User: A tryptophan in a loop is the most distinctive residue of the site on this target, a fimbrillin family protein from Bacteroidales.

The target sequence is: MAKNTIPLTLLMSAMAITAASCSESNEDPNPDRISGNEIRFAASTEYSRAGDITVNNLTSFNVYAYTGADDDSQPFMDNVIVTKTGTNVWTYTPLKYWPAKQTVDFYAFAPASWVGKSGPLMPVPYDASSGTEDIVYAVSPDMSGNTGQPNAQVVFNFRHALSKLTIKMSSSDTKLKVVVSNVAMSNILTKGNFTFPSSSTALAPTSETVGSWSDQNTPMAYVLHWSQAMSEMLTLTTTPTVLAASGLGRGGVMYVLPQELTWRSNGSGNDTYIAVMCTVYDAASGTKLWPNANTPEDNLINGSTNGDGLLKFPLSTSIYSEWQPGCHYIYNLVINSNEDMGAIEFGTPSVDTFISIETNYG

The starting design, an 86-residue minibinder, is: MVKLKIKFKGRTILIEVPENQAEIFEYLADEISDDDDDDDDDKEEILERIKKFKEFYQFLKLAGFTDKDSVEIFLNAKEFVEFIEK

How should I read the trials?

Reply: Every structure and every effect on binding here comes from calculation, with nothing measured. Each trial is compared with the template, the best design up to that point.

User: What happens with binder Glu16 to Arg, in the second strand, plus Gln58 to Lys, in the second helix?

Reply: The starting design cannot be placed reliably on the target, so neither old residue has known contacts. Computed binding goes up sharply, and this becomes the template. Arg16 lies against target Met220 and Tyr222 and pairs its backbone with Ala221, as neighboring strands do. Lys58 rests on target Trp226 and Met277. Both long side chains can cover nonpolar surface, but their contributions cannot be separated.

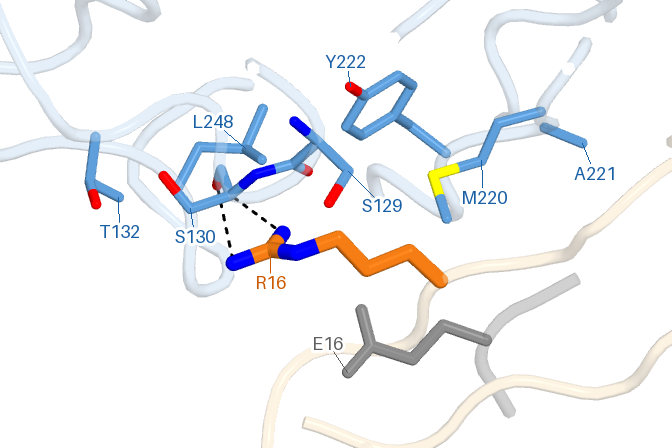
Glu16 to Arg near target Met220, Ala221 and Tyr222, with the old side chain gray, the new one orange and target residues blue. These views use one predicted model apiece and draw its polar contacts as dashes; the text goes by what most predictions agree on, which may be fewer bonds.

User: And binder Arg16 to Leu?

Reply: This replaces the side chain lying over target Met220 and Tyr222. It is predicted to be tolerated, with little change, and the template keeps Arg. Leu covers the same residues, and its backbone bonds to target Ala221 and Val223. Strand pairing and nonpolar contact seem to matter more here than positive charge.

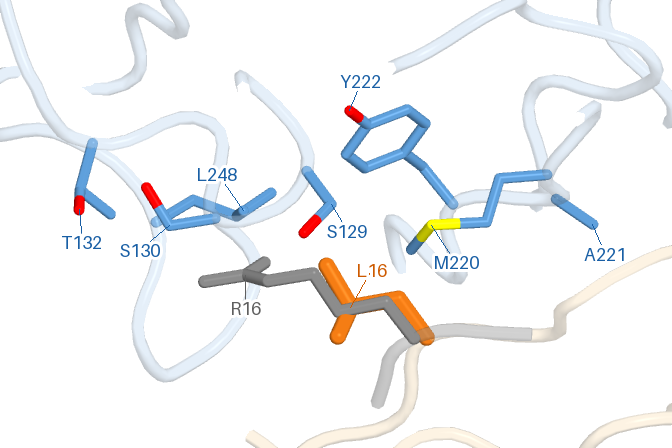
Arg16 to Leu beside target Met220, Ala221 and Tyr222.

User: What about Phe25 to His, in the binder's first helix?

Reply: Phe25 has no lasting contact with the target. The calculation favors the substitution, and His25 joins the template. His makes no steady contact either, but target Trp226 gains binder Pro18 as a partner and loses Leu62. The effect may be indirect, and the contacts do not explain it.

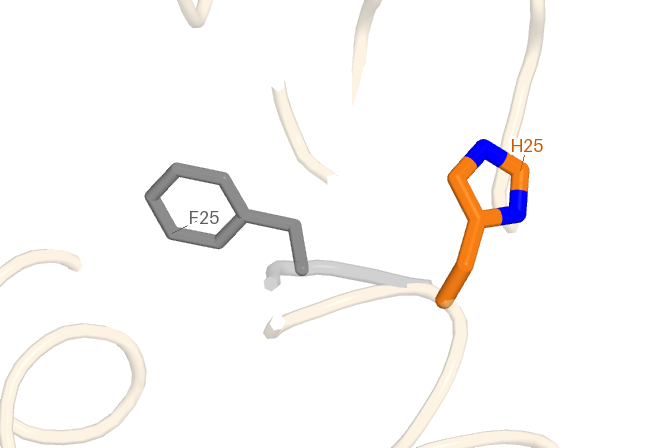
Phe25 to His, with the old binder laid onto the new pose and no target residue close enough to draw.

User: How does Leu62 to Arg fare, in the binder's second helix?

Reply: Leu62 sits against target Asn182, Ala184, Ala275 and Met277, with a backbone hydrogen bond to Tyr273. The substitution is predicted to be very damaging, and Leu stays. The variant has no dependable placement, probably because this largely nonpolar patch accommodates a long, charged side chain poorly.

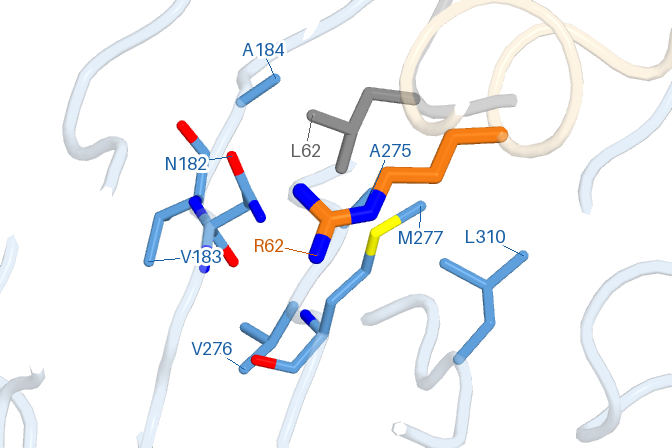
Leu62 to Arg near target Ala184, Ala275 and Met277, with the variant laid onto the earlier design's pose.

User: And Phe59 to Met, in the same helix?

Reply: Phe59 contacts target Val223 and Trp226. Computed binding hardly moves, so the template is unchanged. Met retains only Trp226, which binder Gln21 now also touches. A flexible hydrophobic side chain apparently can stand in for the ring.

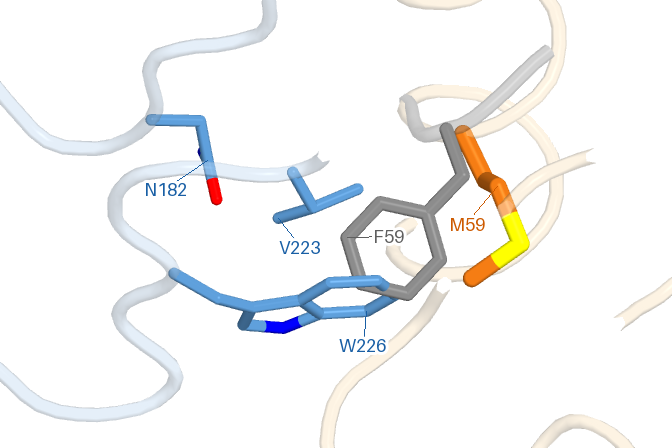
Phe59 to Met beside target Val223 and Trp226.

User: What comes of binder Leu62 to Met together with Ala63 to Asp?

Reply: Leu62 covers the patch around target Ala184 and Met277, while the backbone of Ala63 bonds to target Ser186. The pair is strongly disfavored by the calculation and is dropped. Met keeps Leu's contacts and adds target Val183 and Ser186, and Asp bonds to Ser186, but binder Ile15 loses target Ala221. Burying Asp's charge may be costly, though neither substitution is tested alone.

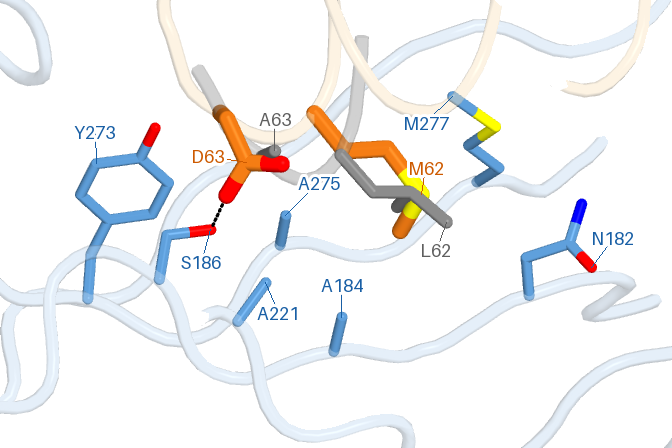
Leu62 to Met and Ala63 to Asp near target Ala184, Ser186, Tyr273 and Met277.

User: What about binder Arg16 to Met with Pro18 to Met, in the following loop?

Reply: Besides its strand contacts, Arg16 here bonds to the backbone of target Gly247. Pro18 leans on target Val223 and Trp226. Computed binding stays about level, and neither substitution is kept. Met16 loses the Gly247 bond but preserves the strand contacts. Met18 shifts to target Tyr222 and Ala245 and pairs its backbone with Val223, while binder Ile24 reaches Trp226. The gains and losses may cancel.

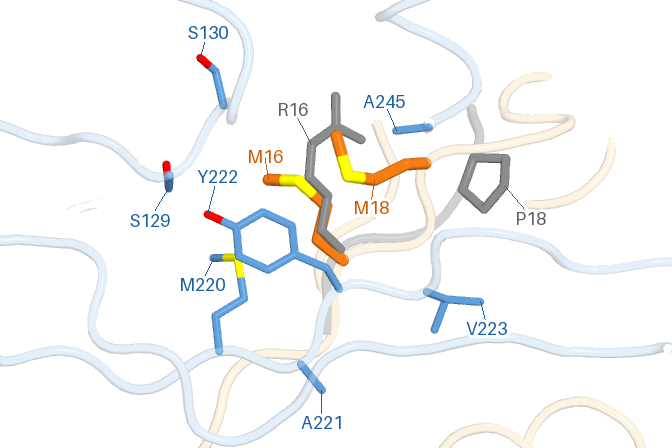
Arg16 to Met and Pro18 to Met near target Met220, Tyr222, Val223 and Ala245.

User: And Lys3 to Arg, in the binder's first strand, with Asp67 to Glu, in its third helix?

Reply: Lys3 only grazes target Ser129 and Met220. Asp67 contacts target Asn302 and hydrogen bonds to its backbone. Computed binding drops steeply, so both are discarded. No reliable complex emerges, although the charges are conserved. The longer Glu might misplace the bond to Asn302, but Arg could also be responsible.

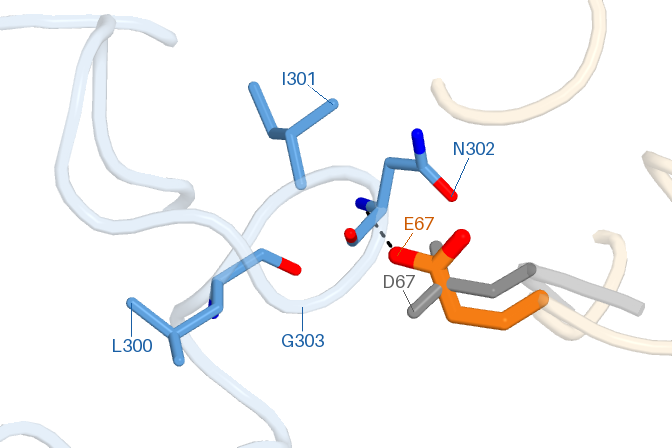
Asp67 to Glu beside target Ile301, Asn302 and Gly303.

User: What follows from Ile13 to Val, in the binder's second strand, plus Leu62 to Gln?

Reply: Ile13 rests against target Pro219 and Met220, and Leu62 against the Ala184 and Met277 patch. The calculation heavily disfavors the combination, leaving the template as it is. The binder's position becomes uncertain. A polar side chain at 62 plausibly suits the patch poorly, as Arg suggests, though shortening Ile13 may contribute.

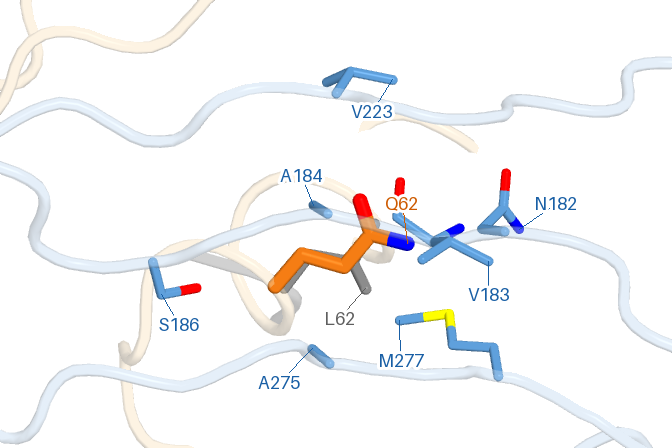
Leu62 to Gln near target Asn182, Ala184, Ala275 and Met277.

User: How about binder Ala63 to Val with Asp67 to Asn?

Reply: Ala63 bonds through its backbone to target Ser186, and Asp67 to the backbone of Asn302. Together the substitutions are predicted to be highly damaging, and neither is retained. Yet both old bonds survive: Val adds target Tyr273 and Ala221, and Asn bonds to Glu297. Binder Tyr57 and Lys61 reach target Asn302 and Ile301, while Ile13 loses Pro219. The contacts offer no clear explanation, although branched Val might disturb the fit.

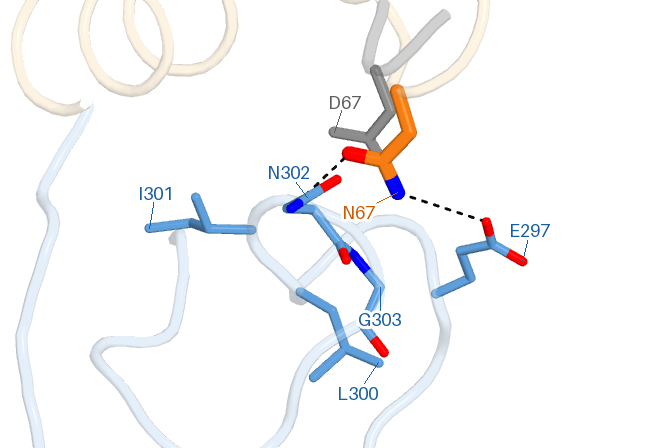
Asp67 to Asn near target Glu297, Ile301 and Asn302.

User: And binder Ala63 to Tyr on its own?

Reply: Ala63 holds target Ser186 through its backbone. Computed binding falls a long way, and Ala remains. The variant cannot be positioned with confidence. Where the helix backbone comes this close to the target, there is probably no room for a ring.

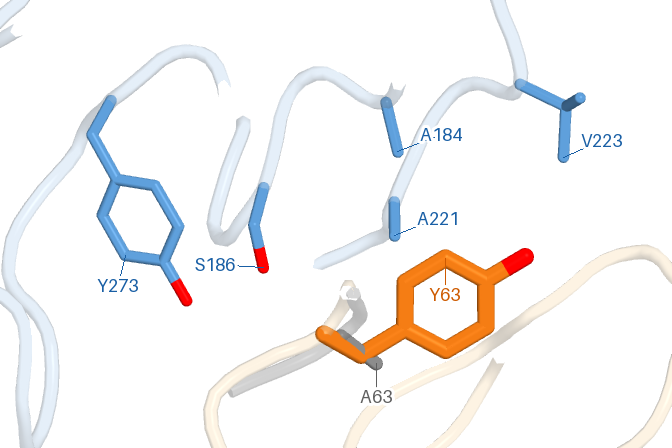
Ala63 to Tyr near target Ser186, Ala221 and Tyr273.

User: What does binder Pro18 to Gly do?

Reply: It removes the ring that meets target Val223 and Trp226. This is strongly disfavored by the calculation, so Pro stays. No trustworthy pose remains. Since Met is tolerated here alongside Met16, proline itself seems dispensable, but Gly likely offers too little surface and too much flexibility.

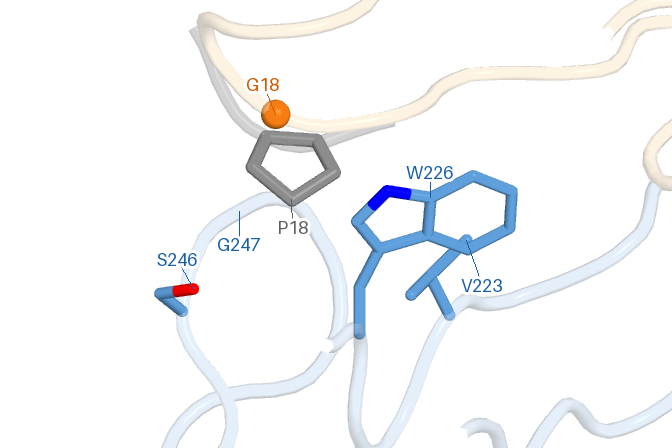
Pro18 to Gly beside target Val223 and Trp226.

User: And Ile15 to Leu, in the binder's second strand?

Reply: Ile15 sits against target Ala221. The substitution is predicted to be advantageous, and Leu15 enters the template. Leu only brushes target Met220 and Ala221, so added contact is an unlikely cause. Its different branching may help the strand settle against the rest of the binder.

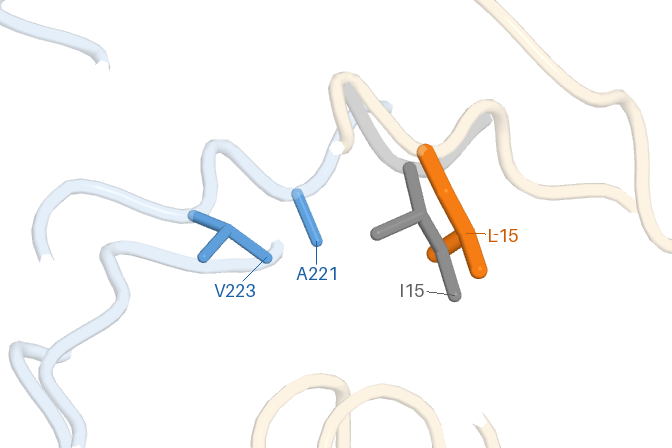
Ile15 to Leu near target Ala221 and Val223.

User: What about Lys61 to Asp with Ala63 to Gly, both in the binder's second helix?

Reply: Lys61 lightly contacts target Met277 and Leu310, and Ala63 now has backbone bonds to both Ser186 and Tyr273. Computed binding goes down markedly, and the pair is set aside. The model finds no convincing placement. Both Asp and Gly tend to weaken helices, so either could unsettle this one.

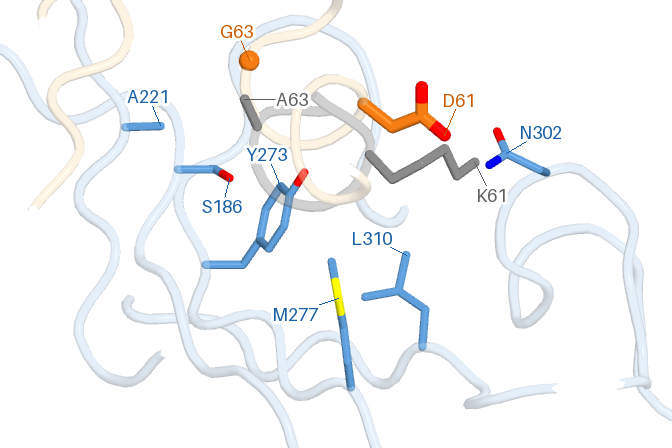
Ala63 to Gly and Lys61 to Asp near target Ser186, Tyr273, Met277 and Leu310.

User: And binder Leu15 to Ala?

Reply: Leu15 has just its faint contacts with target Met220 and Ala221. The prediction is a large loss of binding, so Leu stays. Ala skims target Val223, and binder Tyr57 meets Asn302, but Leu62 loses its backbone bond to Tyr273. Bulk at 15 may support the arrangement of strand and helix.

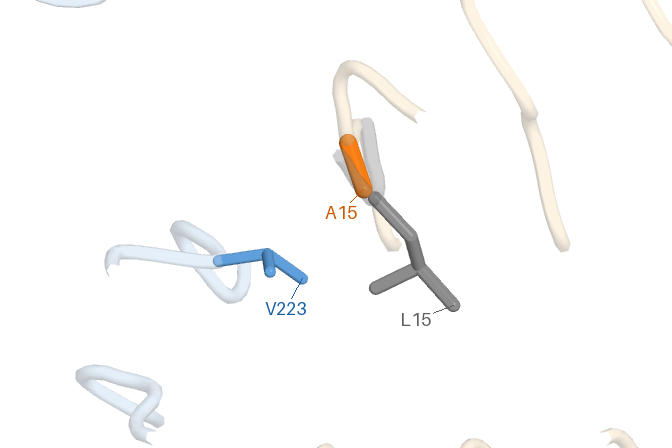
Leu15 to Ala near target Val223, with the old binder laid onto the new pose.

User: Which design comes out best overall?

Reply: The one carrying Ile15 to Leu, Glu16 to Arg, Phe25 to His and Gln58 to Lys. Its modelled interface is confident, and its computed binding far exceeds that of the start.

Its sequence is: MVKLKIKFKGRTILLRVPENQAEIHEYLADEISDDDDDDDDDKEEILERIKKFKEFYKFLKLAGFTDKDSVEIFLNAKEFVEFIEK

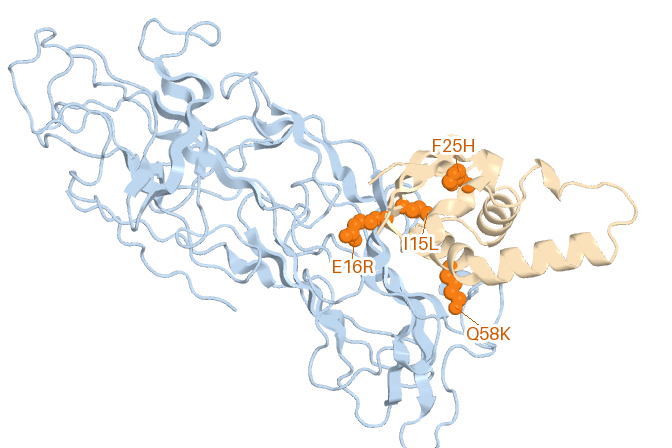
The final complex, with the target pale blue, the binder pale orange and side chains that differ from the start as orange spheres.

User: What does this target want from a binder?

Reply: The predictions favor a strand that pairs, through binder Leu14 and Arg16, with the backbone of target Pro219, Ala221 and Val223. Position 16 accepts Arg, Leu or Met over target Met220 and Tyr222. Position 15 does best with Leu, and His is preferred to Phe at 25, away from the target. Target Val223 and Trp226 suit nonpolar partners, such as Pro at binder 18 and Phe or Met at 59.

On the helical side, the predictions favor binder Leu62 against target Ala184, Ala275 and Met277, Lys58 beside Met277, and small Ala63 bringing its backbone to Ser186 and Tyr273. Binder Asp67 is worth keeping at target Asn302, although its replacements appear only in pairs.

The calculation argues against Arg at binder 62, Tyr at 63, Gly at 18 and Ala at 15. Less certainly, it discourages Gln at 62 and other departures from Ala63.